Researcher: The target is a macro domain-containing protein from Microvirga, possibly just one domain of it, and the binder is a 68-residue minibinder.

Target sequence: MIREIRGNALQTEAMVIGHGTNCIGAMGKGFAEAIAETWPHVKREFKCLHSSVPTIRGTRPNTSVAPSLLGTVQFVGVTEVGLRRRLRPNLAAIANLFIQLEVGTDRRRVEYDAVRSSLTSSRDQMLAGIILDSRRPDEVIHPTSLALPRIGAGLSGGDWPTIRAIIDEVFRASPIDVTIYVQ

Starting binder: MVIRVLDDGIEIARNGEDAVAAVFFRPQGSDRPAPLIGVVEADDPAELPALAQALARHYVRRWREARR

Modelled complex:
């Protein structure tokens, strides 16, 4: 089932929160900034992944682009304790969706094929089972719910109706519940 | 940079001597970007290939089971 509700995706009963990211290792604006402030280790793992794959020179000074990440997803496990667990009782992971190469507001940066591919991979991995810690491969989760903001819209310049149609296509026949949070 | 394609379409990418490696899975015949299926980390970088293979075998087995 796919639904839209008014609210903050950081206050969700979903098992996974997904958000759009880039291939230059930047996690400092918009919803991504809120993710990084809430879970600093998610930002650390995101930057670690960027430094762990081949890169090419970016268009801006002192930037490097990791093209192999485009259209993929990185799941980073999170553990909520105490009062945070009451706010997000089922949350197990953040999904960093690599939907654009570089950042900028001068033109559309989101790539629709990358949105489709990263969401398809997210669906397939959620169904197959996610291993959040490679040193504990027997510890597997099968998340059945995904929370998304309006990924790819806004700063990245994407057409929301186009992105919404991609979300519908990927998850229509899936048992995964998708909740889209709109401001 | 080390990229290795395993029998099941597994690709391993690594920058130099990093203790971290990204693991990708490209099914035969796919022209989609290879999905990232995990990241492995070890105290000794020499352990990374074995950890990547173990992760890949778990993923492929579970992926086949989910599609049955």
């Amino acid at each position: 089932m796919i639904r839209e509700i008014r609210g903050n995706a950081l206050q969700t009963e979903a098992m996974v929160i997904g958000h759009g990211t880039n291939c230059i290792g930047a996690m400092g604006k918009g919803f991504a900034e809120a993710i990084a402030e809430t879970w600093p280790h998610v930002k650390r793992e995101f930057k670690c992944l960027h430094s762990s794959v081949p890169t090419i020179r970016g268009t801006r000074p002192n930037t490097s682009v990791a093209p192999s990440l485009l259209g993929t997803v990185q799941f980073v496990g999170v553990t909520e304790v105490g009062l945070r667990r009451r706010l997000r009782p089922n949350l197990a992971a953040i999904a960093n969706l690599f939907i654009q190469l570089e950042v900028g507001t001068d033109r559309r940066r989101v790539e629709y094929d990358a949105v489709r591919s990263s969401l398809t991979s997210s669906r397939d991995q959620m169904l197959a089972g996610i291993i959040l810690d490679s040193r504990r491969p027997d510890e597997v989760i099968h998340p059945t719910s995904l929370a998304l903001p309006r990924i790819g819209a806004g700063l990245s310049g994407g057409d929301w109706p186009t992105i919404r149609a991609i979300i519908d296509e990927v998850f229509r026949a899936s048992p995964i519940d998708v909740t889209i949070y709109v401001q | 940079m080390v990229i290795r394609v395993l029998d099941d379409g597994i690709e391993i990418a690594r920058n130099g001597e990093d203790a971290v490696a990204a693991v990708f899975f490209r099914p035969q015949g796919s022209d989609r970007p290879a999905p990232l299926i995990g990241v492995v980390e070890a105290d000794d970088p020499a352990e990374l290939p074995a950890l990547a293979q173990a992760l890949a075998r778990h993923y492929v087995r579970r992926w086949r089971e989910a599609r049955r």

What is the site like?

Modeller: It spans target helix residues such as C48, L49 and Q125, strand residues T72 and Q74, and loops carrying V53, I131 and S134. The binder meets it mainly with strands and a helix. Every structure here, and every gain, loss or neutral effect, is a computational estimate rather than a measurement.

Researcher: What do N15P, P35I and V39L do?

Modeller: They are expected to enhance affinity greatly, and this variant becomes the running best. On the binder's fourth strand, L39 rests against target C48 and L49, which valine only grazed, and makes a backbone hydrogen bond to S134. Binder I35 settles against target Q125. In a loop, P15 still touches target S52 but gives up asparagine's hydrogen bond to S51. Leucine's reach and a strand freed of proline may both help, though neither is tested alone.

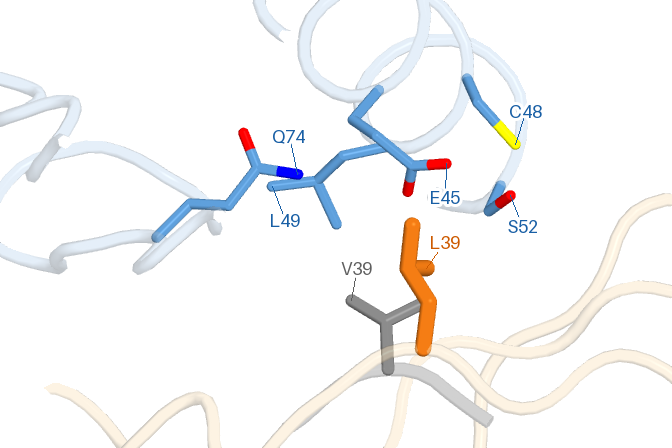
V39L beside target C48 and L49, with the old side chain gray, the new one orange and target residues blue. The close-ups each come from a single predicted structure, whose polar contacts are dashed; only those that persist from model to model count as bonds in the text.

Researcher: How about I37R, L55T, Y59K and A66M?

Modeller: That variant ranks far lower, with no dependable placement on the target. In the running best, the binder's helix lays L55 against target I131 and S134, Y59 against Q125 and A66 against A128. Shrinking the leucine while putting charges at 59 and strand position 37 plausibly spoils this largely nonpolar face.

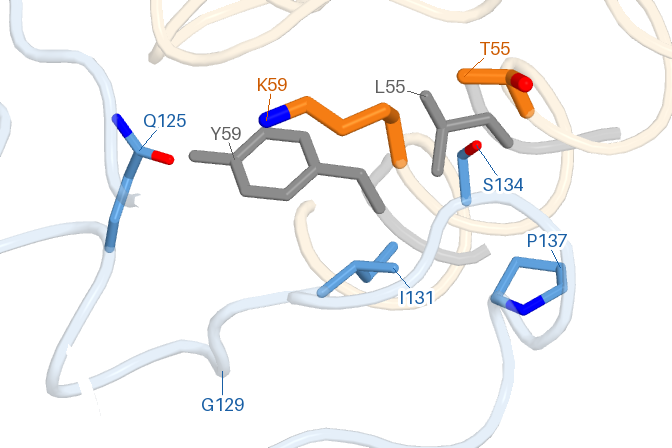
L55T and Y59K near target Q125, I131 and S134, overlaid on the earlier pose.

Researcher: And R14Y, L36Q and H58E?

Modeller: The predicted effect is strongly negative, and the binding mode becomes uncertain. Binder R14 only skims the target, but L36 nestles against target L49 and Q74, and H58 against P137 and D138. Glutamine may be too polar for the first spot, while glutamate could be repelled by D138.

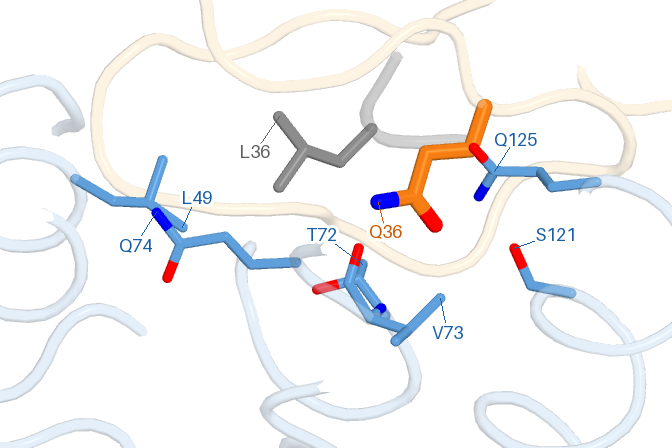
L36Q near target L49, T72 and Q74, overlaid on the earlier pose.

Researcher: What happens with R32Q, Y59R, R62E and A66R?

Modeller: This is a poorer predicted binder. On its helix, R59 merely brushes target D124, where tyrosine leaned on Q125. Binder E62 keeps target A128 but loses V140, and R66 lets go of A128. Loop position 32 had little contact to lose. New contacts elsewhere apparently fail to make up for the loosened helix.

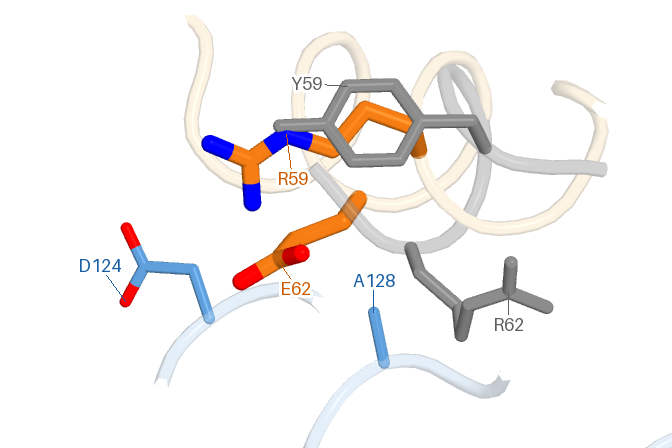
R62E and Y59R near target D124 and A128, with the old binder overlaid on the new pose.

Researcher: What of A22G with E41D?

Modeller: The pair is predicted to be very harmful, leaving no reliable docking. Binder A22 lightly touches target L49, S52 and V53, and E41 has no lasting contact, so the interface explains little. Both sit in strands, which glycine and aspartate generally destabilize, so the fold may suffer.

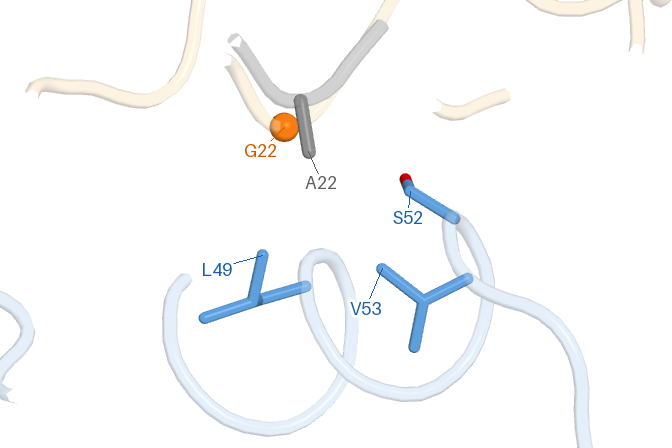
A22G beside target L49, S52 and V53.

Researcher: How do I37F and R62M fare?

Modeller: They are expected to reduce affinity sharply, and no clear arrangement emerges. Binder I37 sits at the fringe of target Q125 and I131, where a ring might crowd the strand. Methionine removes the charge from a helix residue that lies against target A128 and V140. The contacts don't show which matters more.

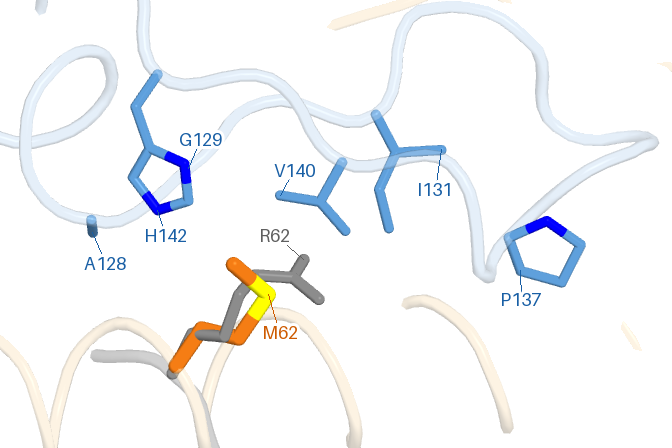
R62M near target A128 and V140.

Researcher: Suppose the edits are R32A, P33F and L36K?

Modeller: The variant ranks much lower and cannot be placed with confidence. Binder loop residue P33 normally touches target G71 and S117, and phenylalanine changes both its bulk and its backbone freedom. Lysine at binder 36 would bring a charge toward target L49, probably a poor substitute for leucine.

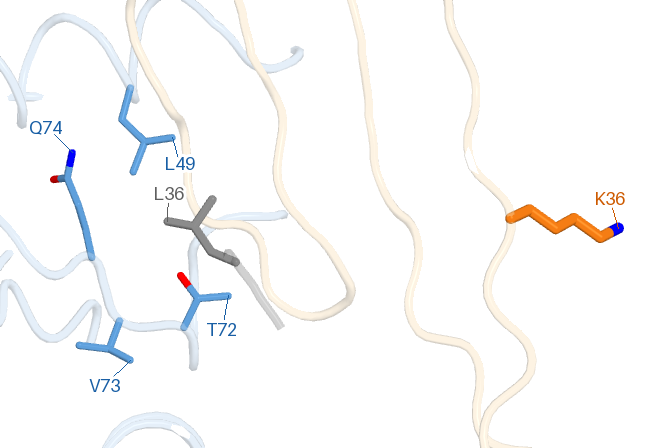
L36K near target L49, T72 and Q74, overlaid on the earlier pose.

Researcher: What about V2T, A13L, A54R and R62H?

Modeller: The predicted effect is positive, making this the running best. On the binder's first strand, T2 hydrogen bonds to the backbone of target S52, which valine's side chain cannot do. On its helix, R54 lies against target P137, which alanine hardly reached, and H62 keeps V140 while releasing A128. Binder L13 loses alanine's contact with target V53. The added hydrogen bond and reach may outweigh the losses, but all four edits carry forward together.

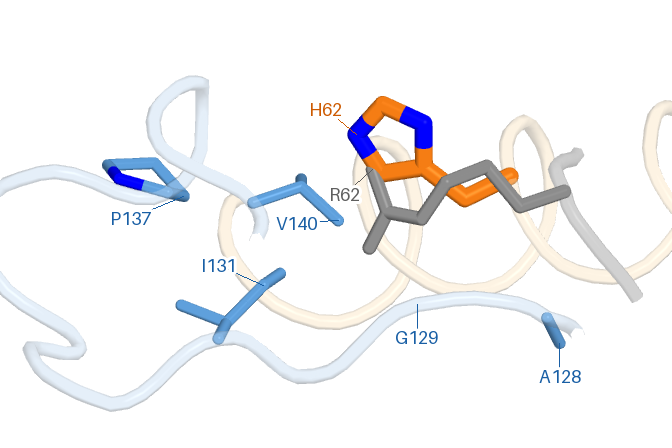
R62H near target A128, P137 and V140.

Researcher: And A22G, A34I and Y59R?

Modeller: These give a far poorer predicted binder, with no settled position. Binder Y59 now rests on target I131, a nonpolar neighbor likely to suit a ring better than arginine. Both strand alanines make only glancing contacts, A34 with target T72. A22G and Y59R have each appeared in a lower-ranked variant before, though never alone.

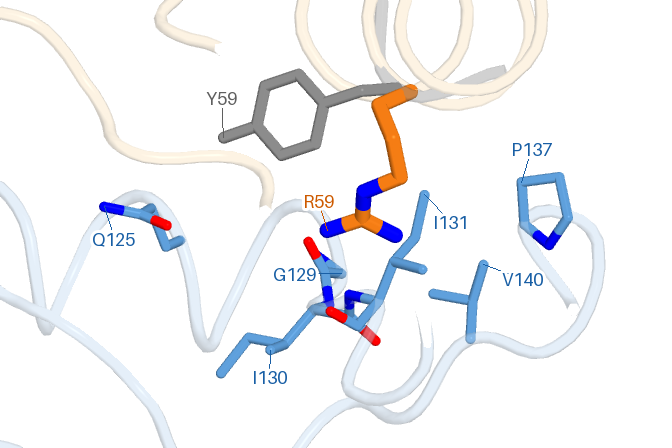
Y59R near target Q125, I130 and I131, overlaid on the earlier pose.

Researcher: What comes of L39F, L55Y and H62F?

Modeller: A large drop in affinity is expected. Binder F39 still meets target C48 and L49 but loses the backbone hydrogen bond to S134. Binder Y55 keeps its partners and adds a hydrogen bond to the backbone of target I131, while F62 moves from V140 to L127 and A128. Binder P33 and I35 lose their contacts. The rings may disturb the overall seating, despite local gains.

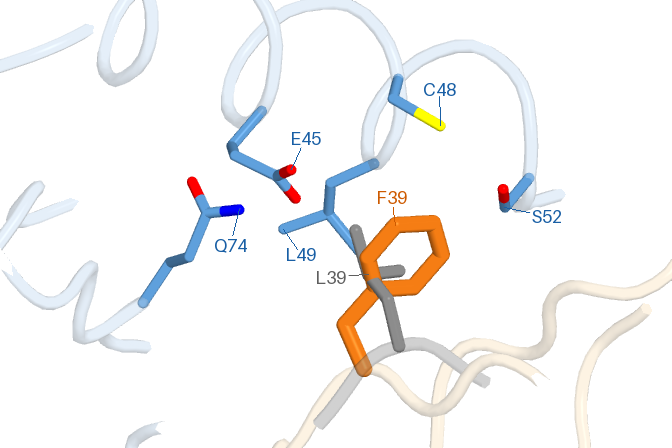
L39F beside target C48 and L49.

Researcher: How does the binder take F24Y, I35K and H58R?

Modeller: It ranks far lower, and its orientation is unresolved. On the binder's strands, F24 touches target V53 and I35 touches Q125, so a hydroxyl and a charge may intrude on nonpolar packing. Arginine at binder 58 might seem a match for target D138, but any benefit is invisible in this combination.

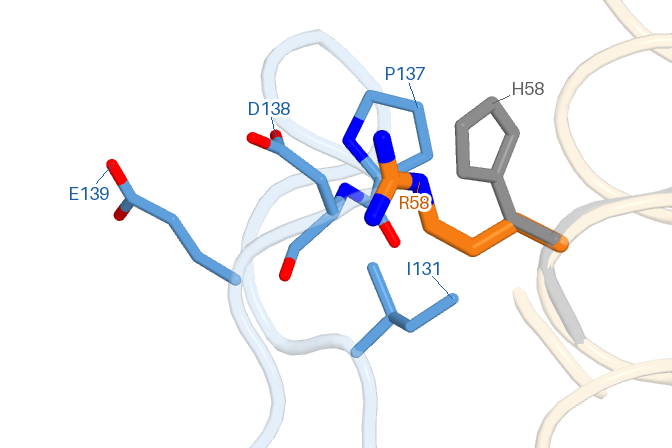
H58R near target P137 and D138, overlaid on the earlier pose.

Researcher: What about T2W, R54L and H62F?

Modeller: They are predicted to be highly harmful, with no trustworthy complex. Tryptophan lacks the hydroxyl that binder T2 can offer target S52. Leucine removes the long, charged side chain beside target P137, and phenylalanine replaces histidine against V140. Extra hydrophobicity seems to be no substitute for fit.

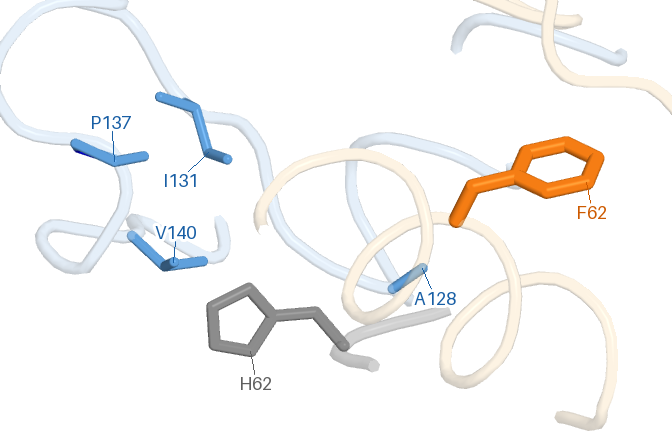
H62F near target A128 and V140, overlaid on the earlier pose.

Researcher: And F24D, L55S, H62T and R67I?

Modeller: The predicted effect is heavily negative, and the docking is uncertain. Binder R67 has no stable partner, but the other edits shrink side chains that cover nonpolar target residues: F24 on V53, L55 on I131 and H62 on V140. Small polar replacements probably leave those surfaces poorly covered.

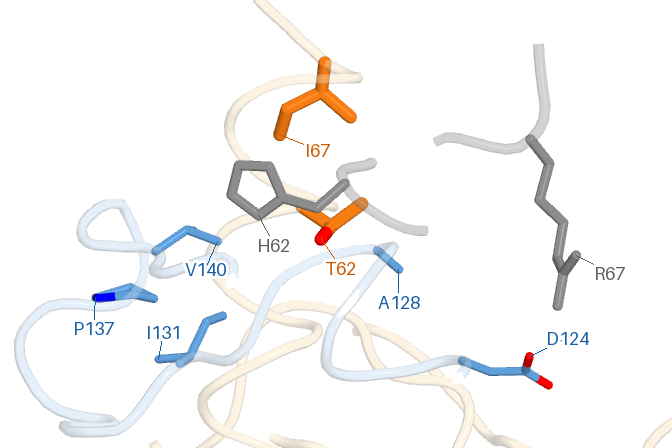
H62T and R67I near target D124, A128 and V140, overlaid on the earlier pose.

Researcher: What do V20A, L36F, I37S and H58N give?

Modeller: A much poorer predicted binder, without a convincing placement. Alanine shortens the binder strand residue touching target C48, serine strips bulk from beside I131, and asparagine removes the ring against P137. Phenylalanine keeps binder 36 nonpolar, so if that edit contributes, shape may matter there as well as polarity.

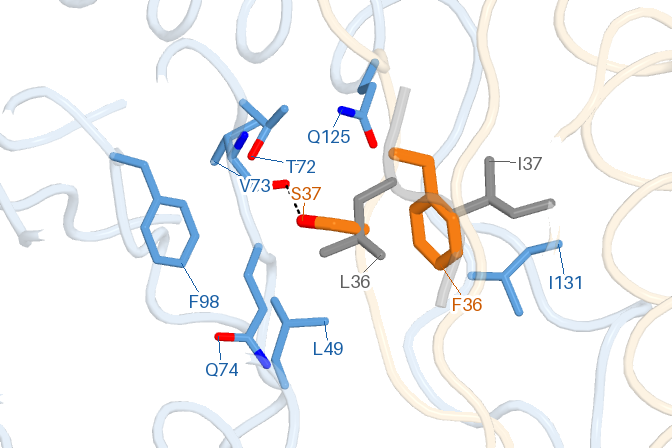
L36F and I37S near target L49, Q74 and I131.

Researcher: How about T2E, L39A and H58A?

Modeller: Affinity is expected to fall steeply, and no binding mode stands out. Alanine probably cannot fill binder L39's place against target C48 and L49, or H58's against P137 and D138. Glutamate at binder 2 also puts a negative charge near the target S52 backbone, where threonine formed a hydrogen bond.

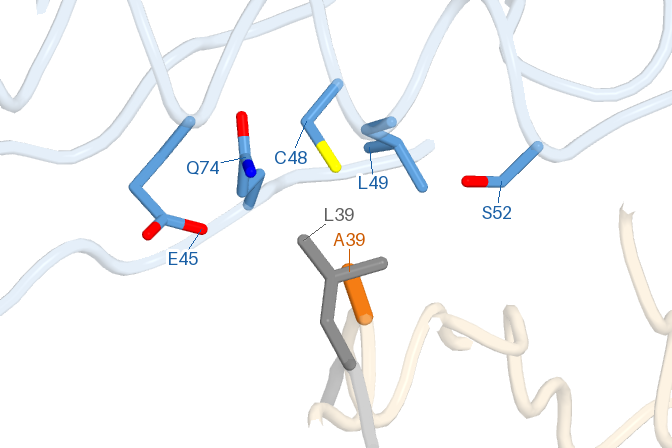
L39A beside target C48 and L49.

Researcher: What happens with I35L and L55I?

Modeller: This variant ranks higher and takes over as the running best. Binder I55 keeps target I131 and S134 and adds P137, while L35 only grazes S121 and Q125. The binder also shifts: its A22 meets target S52 and its F24 meets S68, as V20 leaves C48. Both edits preserve size and hydrophobicity, so the different branching may allow a better seating, though neither can take the credit alone.

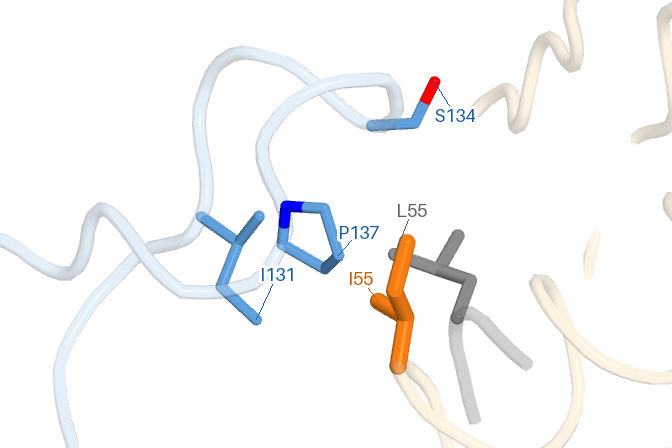
L55I beside target I131, S134 and P137.

Researcher: And L13M with R54E?

Modeller: The pair is predicted to be very harmful. In the running best, binder L13 now lies on target V53 and P54, and R54 rests on P137 and forms a salt bridge with D138. Neither replacement holds a lasting contact. Glutamate would face a like charge, and flexible methionine may settle less well than leucine.

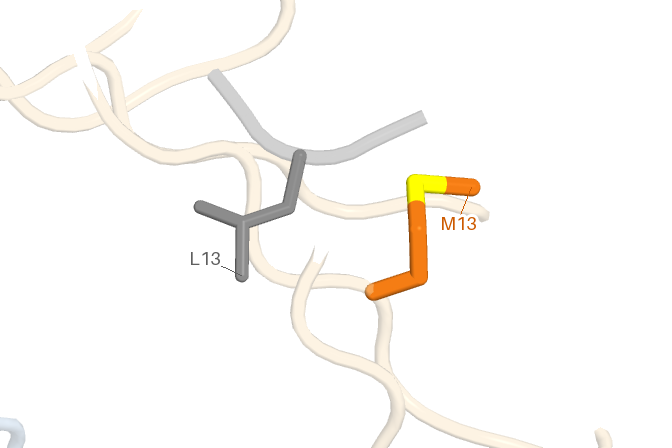
L13M with the old binder overlaid on the new pose, and no target residue near enough to draw.

Researcher: Which design comes out best overall?

Modeller: The one carrying V2T, A13L, N15P, P35L, V39L, A54R, L55I and R62H. It ranks far above the start, and its interface is predicted with confidence.

Final sequence: MTIRVLDDGIEILRPGEDAVAAVFFRPQGSDRPALLIGLVEADDPAELPALAQRIARHYVRHWREARR

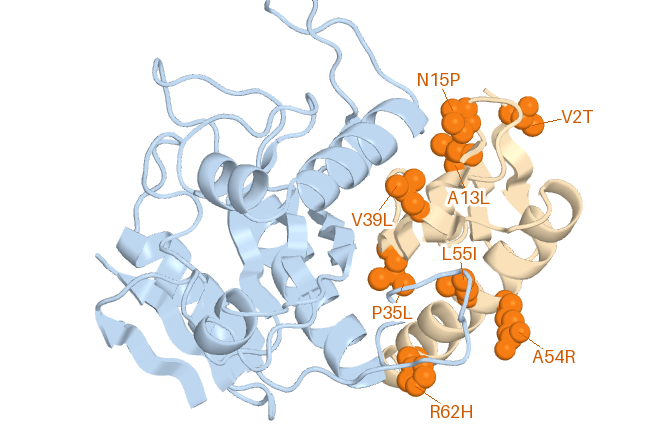
The whole final complex, with the target pale blue, the binder pale orange and side chains that differ from the start as orange spheres.

Researcher: So what does this target want from a binder?

Modeller: The predictions favor medium-sized aliphatic side chains at the center: binder L36 and L39 around target L49, and I55 against I131 and P137. Binder L13 and F24 cover target V53, and position 35 does well as leucine or isoleucine. Along the binder's helix, they favor H58 and Y59, which hydrogen bond to the backbones of target G129 and I131, and H62 beside A128. Complementary charges line the edge, with binder R54 facing target D138, and binder E41 and D43 facing R135.

They disfavor charged, very small or bulky aromatic replacements at binder 36, 39 and 55, acids near target D138, glycine at binder 22, and replacing the rings at binder 58 and 59. Because the edits come in groups, these are patterns across variants rather than proven effects of single residues.